# A nanobody against a gammaproteobacterial Rrf2 family regulator

The target is an Rrf2 family transcriptional regulator from Gammaproteobacteria, with this sequence: MQLSLYTDYSLRVLLFLGSNPGRRVTMTEIAERYGISKEHLRKVVHLLAQLDIIETFRGKNGGFVLKQSPAEINIGQLVAVTEPRAPVIDCDTQPCILTAACSLKAMLGRAEKAFYDALSEYTLADLLKHKPMQTILRVSSA

The binder is a nanobody (VHH), which starts as: EVQLVESGGGVVQPGGSLRLSCVASRIDLSRYSIAWYRQTPGNQRDWLATIAPGGKTYYADSVKGRFTVSRDNAKNTVYLQMNSLRPEDTALYYCRDFLKDYWGQGTLVTVSS

Folding the sequences together gives this model.
């Protein structure tokens, strides 16, 4: 199972911002650091700003920063917003045998719930406790 | 549609205690990360505490040890227990899911002699 690029990039942006607290980060910096397109980043930054997770600034010294504390940002709830909404199976086209379709749908529903429940045990703050990752992502003048 | 309503604010003396309540309609709060904030006039809202769906709690350094966030799933309510209150804790207090872009009316806490 693989997360969408939209979810992946959202998480990467948040990890980058959280590793550089108080520093205004530009879209160019993130695109260059991760080697990803600005088009995808624009969509991610737009979403995060709409959710009031980041604050944006215009001008020469512009950029964006985390507006919320990393401890406010629940990973499972964020992924639930950024992942495409589609049923695990399409019950609308199932055959007449309702009992079989209900059993399979119920099982896959429990598995999907378990996936999001596991992610919901973490906040961005929990992920940022990992020092080797912070070292890689922190921007240094040296 | 979804509304989080704060209550339990009031006037207390320094060293006192209050318990704030955050109740919701139309959603099961046990499925959401709920955070508490406060705001003084002319300042931005400060994050104070968060309770995750699994019950893990997080606190800002300014309130750690004095404030406790908790959840009562049977009442669909999140609480903020505030102990050892100080005059600088005087503020309007809010609860929020971090994904919402709106704020409620809040509940006023005044700590004065």
């Amino acid at each position: 199972m693989q997360l969408s690029l939209y979810t992946d990039y959202s998480l990467r942006v948040l990890l980058f911002l959280g590793s550089n607290p108080g520093r205004r980060v530009t879209m160019t910096e993130i695109a260059e650091r991760y080697g990803i397109s600005k088009e995808h980043l624009r969509k991610v930054v737009h979403l995060l700003a709409q959710l009031d997770i980041i604050e944006t600034f215009r001008g020469k010294n512009g950029g964006f920063v985390l507006k919320q504390s990393p401890a406010e940002i629940n990973i499972g709830q964020l992924v639930a917003v950024t992942e495409p909404r589609a049923p695990v199976i399409d019950c609308d086209t199932q055959p007449c045998i309702l009992t079989a379709a209900c059993s399979l749908k119920a099982m896959l529903g429990r598995a999907e719930k378990a996936f999001y429940d596991a992610l919901s045990e973490y906040t961005l703050a929990d992920l940022l406790k990992h020092k080797p990752m912070q070292t890689i992502l922190r921007v240094s003048s040296a | 549609e979804v509304q989080l309503v704060e209550s339990g604010g009031g006037v207390v003396q320094p060293g006192g205690s209050l318990r704030l309540s955050c109740v919701a309609s139309r959603i099961d709060l046990s499925r959401y990360s709920i955070a508490w904030y406060r705001q003084t006039p002319g300042n931005q809202r400060d994050w104070l505490a968060t309770i995750a769906p699994g019950g893990k709690t997080y606190y800002a350094d300014s309130v750690k040890g004095r404030f406790t966030v908790s959840r009562d799933n049977a009442k669909n309510t999140v609480y903020l227990q505030m102990n050892s209150l100080r005059p600088e804790d005087t503020a309007l207090y809010y609860c929020r899911d971090f994904l919402k872009d709106y704020w409620g009316q809040g509940t006023l806490v005044t700590v004065s002699s």

The site combines helices and loops of the target. Asn74 and Gln77 form a polar centre, with hydrophobic Leu51 and Ile53 on one side and Glu121, Thr123 and Asp126 on the other. The nanobody's CDR1 meets the centre, CDR3 reaches the hydrophobic residues, and CDR2 faces Asp126. Framework residues Tyr37 and Trp47 both rest on target Glu72.

All structures and binding effects here are computed, not measured. Nanobody numbering is sequential along the chain. Each trial mutates the reference, meaning the best design so far, and is compared with it.

## Across the CDR loops

The first trial combines Ala52Leu in CDR2 with Lys100Thr in CDR3. Ala52 only grazes target Asn74 and Ser120, and Lys100 has no lasting contact. The pair is predicted to weaken binding and is dropped. The variant has no reliable placement on the target, so its contacts cannot explain the loss.

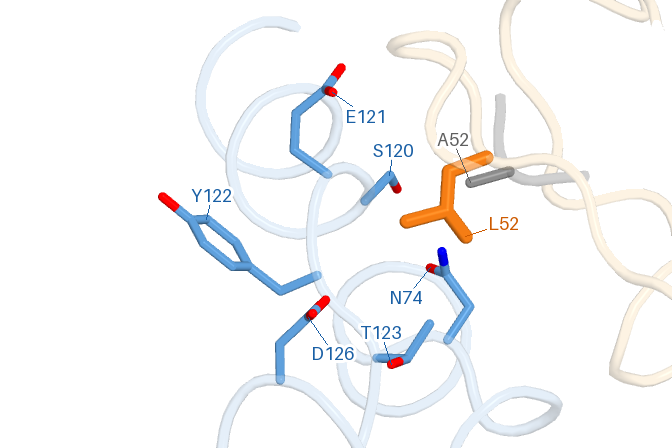
Ala52Leu near target Asn74, Ser120 and Glu121, with the old side chain gray, the new one orange and target residues blue. Here and below, any dashes link polar atoms that lie close in one sampled model; a bond that most other predictions lack is treated as absent in the text.

Next come Ser33Asp in CDR1 and Phe98Tyr in CDR3. Ser33 lies against target Asn74 and hydrogen-bonds through its backbone to Gln77, while Phe98 touches target Ile53, Gln68, Glu72, Ile73, Asn74 and Gln77. Predicted affinity falls sharply, and no convincing binding mode remains. A new charge or an extra hydroxyl may be hard to accommodate in this close-packed centre.

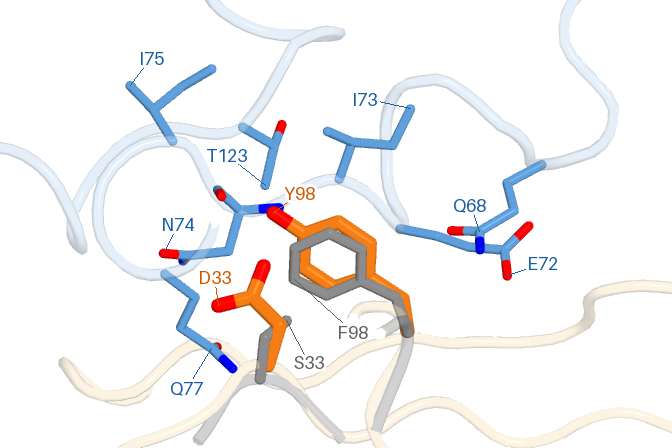
Ser33Asp and Phe98Tyr, overlaid on the earlier design's pose, near target Glu72, Asn74 and Gln77.

## CDR2 and the acidic flank

Gly54Lys adds a side chain at a CDR2 position with no steady hold on the target. It is predicted to strengthen binding and enters the reference. Lys54 lies along target Glu121. No salt bridge is modelled, so the benefit probably comes from added packing and a looser attraction between opposite charges.

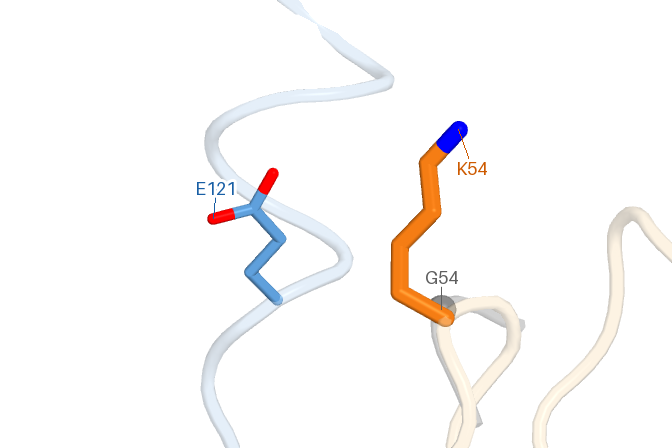
Gly54Lys beside target Glu121.

Ala52Leu returns, now with Pro53Gln. In the reference, Ala52 brushes target Ser120 and Pro53 rests against it. Together the mutations are predicted to stabilize the complex, and both are kept. Leu52 packs against target Glu121, Tyr122 and Thr123, apparently filling space that alanine leaves empty. Gln53 hydrogen-bonds to target Asn74 and Gln77, and the binder's Ser33 gains a hydrogen bond to Gln77. Since leucine fits here, the first trial's loss may reflect Lys100Thr or the different CDR2 neighbours.

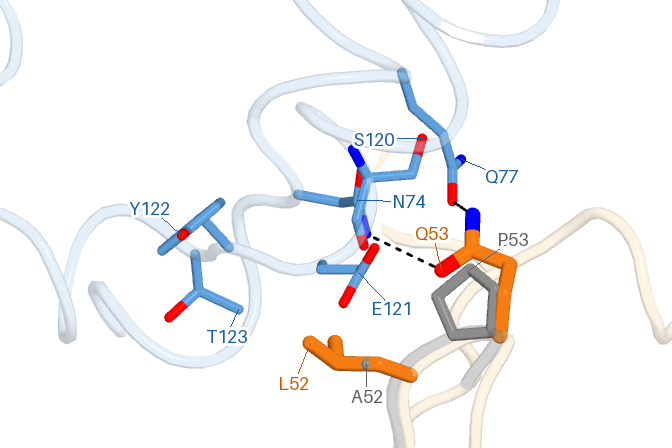
Ala52Leu and Pro53Gln with target Asn74, Gln77 and Ser120 through Thr123.

Lys56Arg and Asp97Pro alter a salt bridge to target Asp126 and a hydrogen bond to target Gln77, respectively. Predicted affinity rises substantially, and the pair is carried forward. Arg56 keeps the salt bridge, although it sits near the like charge of target Lys129. Pro97 makes no steady contact, but its neighbours shift: Phe98 trades a backbone hydrogen bond to target Gln68 for one to Gln77, and Leu99 takes over target Ile53 from Phe98. The binder's Tyr32 also packs against Gln77. Proline restricts the backbone and may hold CDR3 in a favorable shape, though this trial cannot separate the two mutations.

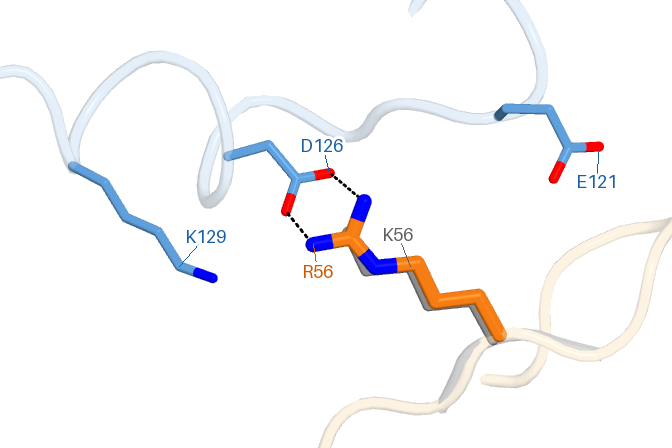
Lys56Arg near target Glu121, Asp126 and Lys129.

## Aromatic and hydrophobic positions around the centre

Tyr58Asp and Phe98Thr replace two rings. Tyr58 covers target Ala71, Thr123 and Asp126, hydrogen-bonding to the last, and Phe98 spans target Glu72, Ile73, Asn74 and Gln77. The combination is predicted to impair binding. Asp58 retains only Ala71 and brings negative charge toward the acidic flank. Thr98 hydrogen-bonds to the Glu72 backbone and to Gln77 but lets go of Ile73 and Asn74. Even a new salt bridge from the binder's Arg96 to target Glu72 seems not to repay the lost packing.

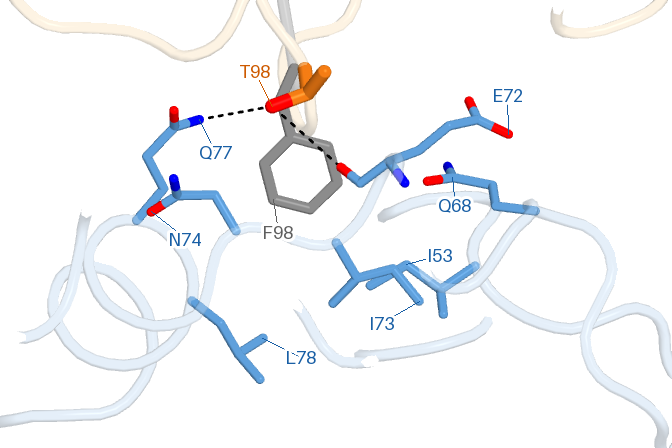
Phe98Thr among target Glu72, Ile73, Asn74 and Gln77.

Tyr32Gln and Lys54Tyr change the residues lying against target Gln77 and Glu121, respectively. This is predicted to destabilize the complex severely, and the nanobody has no dependable pose. Losing the ring at 32 could be responsible, as could putting a bulky, uncharged ring beside the glutamate.

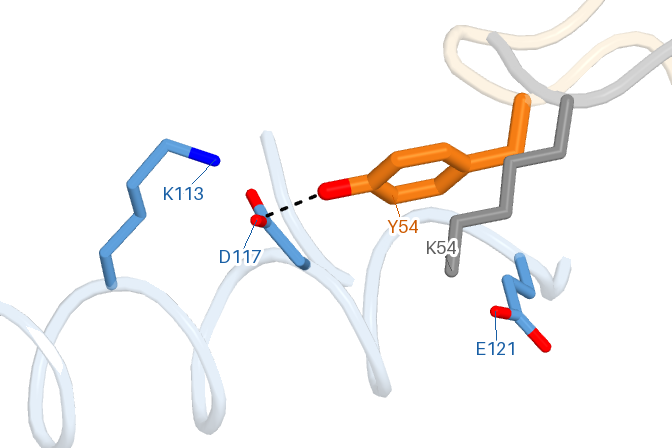
Lys54Tyr near target Lys113, Asp117 and Glu121.

Leu52Lys and Leu99Ser make two leucines polar. Leu52 now sits against target Glu121 and Thr123, and Leu99 against target Leu51, Ile53 and Gln77. A steep drop in predicted affinity follows, with no trustworthy bound arrangement. Serine is probably too small and polar for the hydrophobic patch, and lysine may be costly to bury at 52 despite the nearby acid.

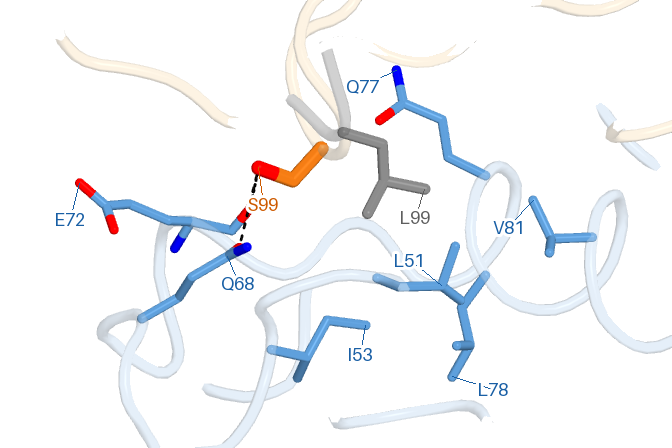
Leu99Ser facing target Leu51, Ile53, Gln77 and Leu78.

Arg31Leu changes a CDR1 residue that just skims target Gln77, while Phe98Met replaces the ring spanning target Glu72 to Gln77. The pair is predicted to be harmful. Leu31 is as marginal as the arginine, and Met98 keeps the ring's contacts except Glu72. A flexible chain may cover this surface less well than a flat ring, although the lost charge at 31 could also matter.

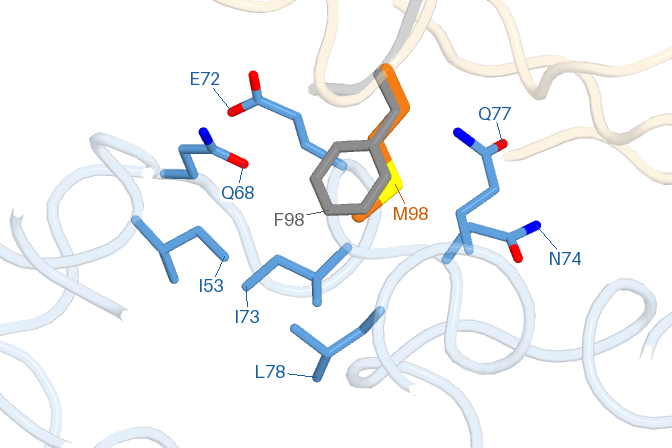
Phe98Met among target Glu72, Ile73, Asn74 and Gln77.

## The polar contacts of CDR1 and CDR2

Gln53Pro and Arg56Lys restore two starting residues. Gln53 hydrogen-bonds to target Asn74 and Gln77, and Arg56 pairs with target Asp126. Predicted affinity is essentially unchanged, and the reference stands. Pro53 only grazes target Asn74 and Ser120, Lys56 keeps the salt bridge, and the binder's Ser33 moves a hydrogen bond from Gln77 to Asn74. Unless the two reversions cancel, this suggests that the earlier paired gains owe more to Leu52 and Pro97.

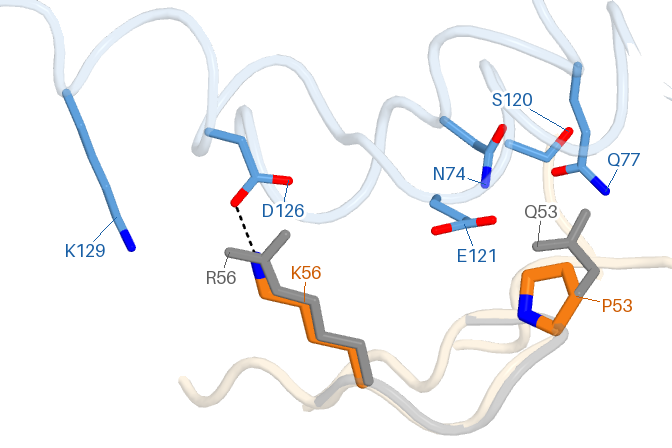
Gln53Pro and Arg56Lys with target Asn74, Gln77, Ser120, Asp126 and Lys129.

Tyr32Ser and Lys54Arg revisit the residues packed against target Gln77 and Glu121. They are predicted to be harmless, but bring no gain and are not kept. Ser32 hydrogen-bonds to Gln77 and Arg54 forms a salt bridge with Glu121, while CDR3 loses a backbone hydrogen bond to Gln77 and its contact with target Ile53. These changes may offset each other. A ring at 32 appears dispensable, at least alongside Arg54.

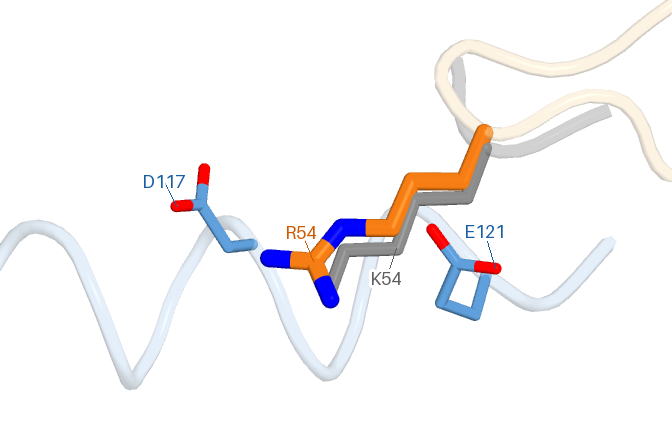
Lys54Arg near target Asp117 and Glu121.

Tyr32Asn with Lys54Tyr again changes the side chains on target Gln77 and Glu121. The variant is predicted to weaken binding greatly and cannot be placed with confidence. Both heavy losses at this pair of positions share Tyr54, making it the likelier cause. It is never tried alone, however, and both variants also put an amide at 32.

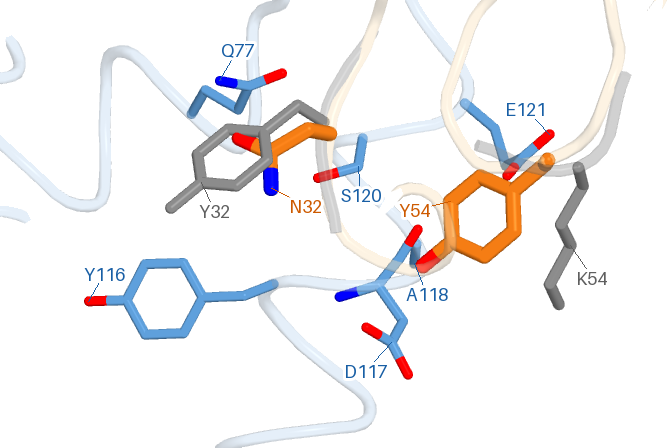
Tyr32Asn and Lys54Tyr, overlaid on the earlier design's pose, near target Gln77, Asp117 and Glu121.

## The side chains around Gln77

Ser33Pro is paired with Leu99Ile. Ser33 touches target Asn74 and hydrogen-bonds to Gln77 through both backbone and side chain, while Leu99 meets target Leu51, Ile53 and Gln77. Predicted affinity falls a long way, and no credible pose emerges. Proline has neither a backbone NH nor a hydroxyl to donate hydrogen bonds, and isoleucine branches closer to the backbone than leucine. Either could spoil the fit.

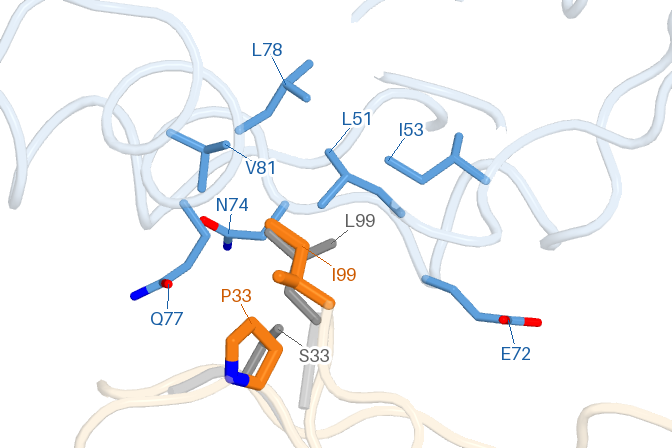
Ser33Pro and Leu99Ile near target Leu51, Ile53, Asn74 and Gln77.

Leu99Lys alone changes the residue covering target Leu51, Ile53 and Gln77. It is predicted to impair binding severely. Lys99 finds no steady contact, and neighbouring Phe98 loses its backbone hydrogen bond to Gln77. A salt bridge gained between the binder's Lys54 and target Glu121 does not compensate. The charged side chain probably prefers solvent to the hydrophobic patch, removing an anchor for CDR3.

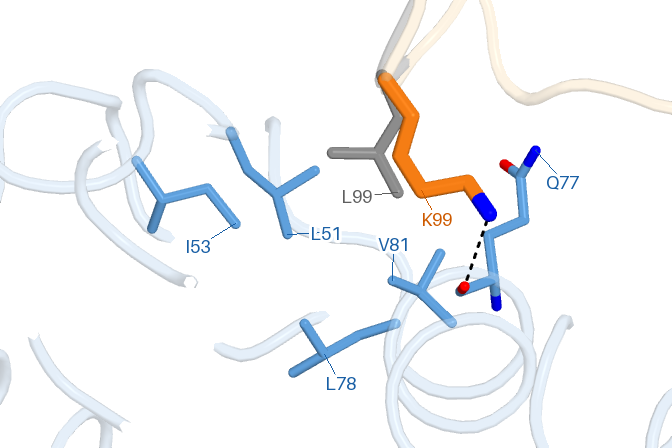
Leu99Lys facing target Leu51, Ile53, Gln77, Leu78 and Val81.

Phe98His puts a smaller, polar ring where phenylalanine packs against target Glu72, Ile73, Asn74 and Gln77. The complex is predicted to be destabilized. His98 adds hydrogen bonds to the backbone of Glu72 and Asn74 and keeps its own backbone bond to Gln77, but no longer packs against that residue. As with threonine, new hydrogen bonds seem a poor exchange for broad nonpolar coverage.

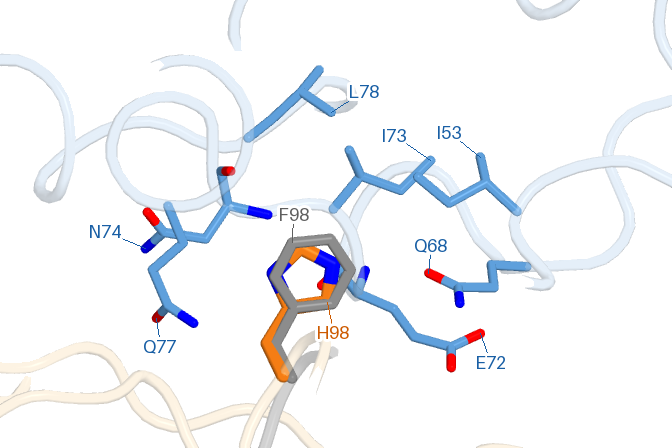
Phe98His among target Glu72, Ile73, Asn74 and Gln77.

Tyr32Phe removes the hydroxyl from the ring resting on target Gln77. Predicted affinity stays about level, so tyrosine remains. Phe32 makes the same contact, which suggests that the hydroxyl contributes little.

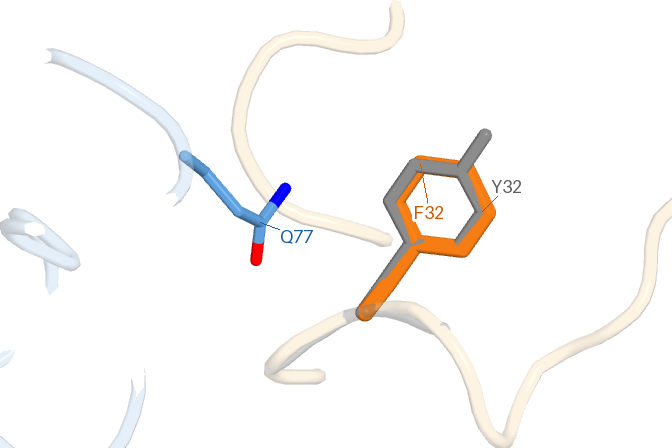
Tyr32Phe beside target Gln77.

## The whole interface

The best design is the reference from the fifth trial, carrying Ala52Leu, Pro53Gln, Gly54Lys, Lys56Arg and Asp97Pro. It is predicted to bind far more strongly than the starting nanobody, with a confidently modelled interface.

Its sequence is: EVQLVESGGGVVQPGGSLRLSCVASRIDLSRYSIAWYRQTPGNQRDWLATILQKGRTYYADSVKGRFTVSRDNAKNTVYLQMNSLRPEDTALYYCRPFLKDYWGQGTLVTVSS

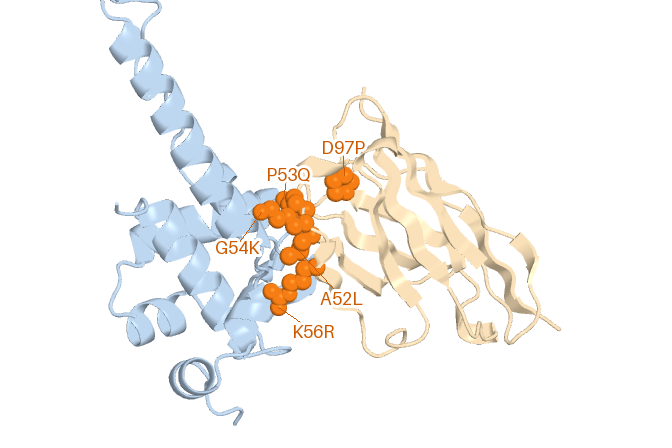
The final complex, with the target pale blue, the binder pale orange and side chains that differ from the start as orange spheres.

Around the target's centre, the predictions favor nonpolar packing from CDR3: phenylalanine at 98 across Glu72 to Gln77, and leucine at 99 on Leu51 and Ile53. Proline at 97 probably helps position them. In CDR1, every retained design has the small, hydrogen-bonding Ser33, while position 32 appears more permissive.

On the acidic flank, they favor leucine at 52 and a long, positive side chain at both 54 and 56, facing target Glu121 and Asp126. Lysine and arginine seem comparable, and position 53 appears to accept glutamine or proline. Tyr58 is worth keeping for its broad contact. The framework's Tyr37, Trp47 and Thr50 engage the target around Ala71 and Glu72, but their importance is untested.

The clearest changes to avoid are lysine at 99 and histidine at 98, each predicted to be harmful alone. Tyrosine at 54 and aspartate or proline at 33 are suspect, though tried only in pairs. An extra hydrogen bond or salt bridge is not expected to pay for lost hydrophobic packing on this target.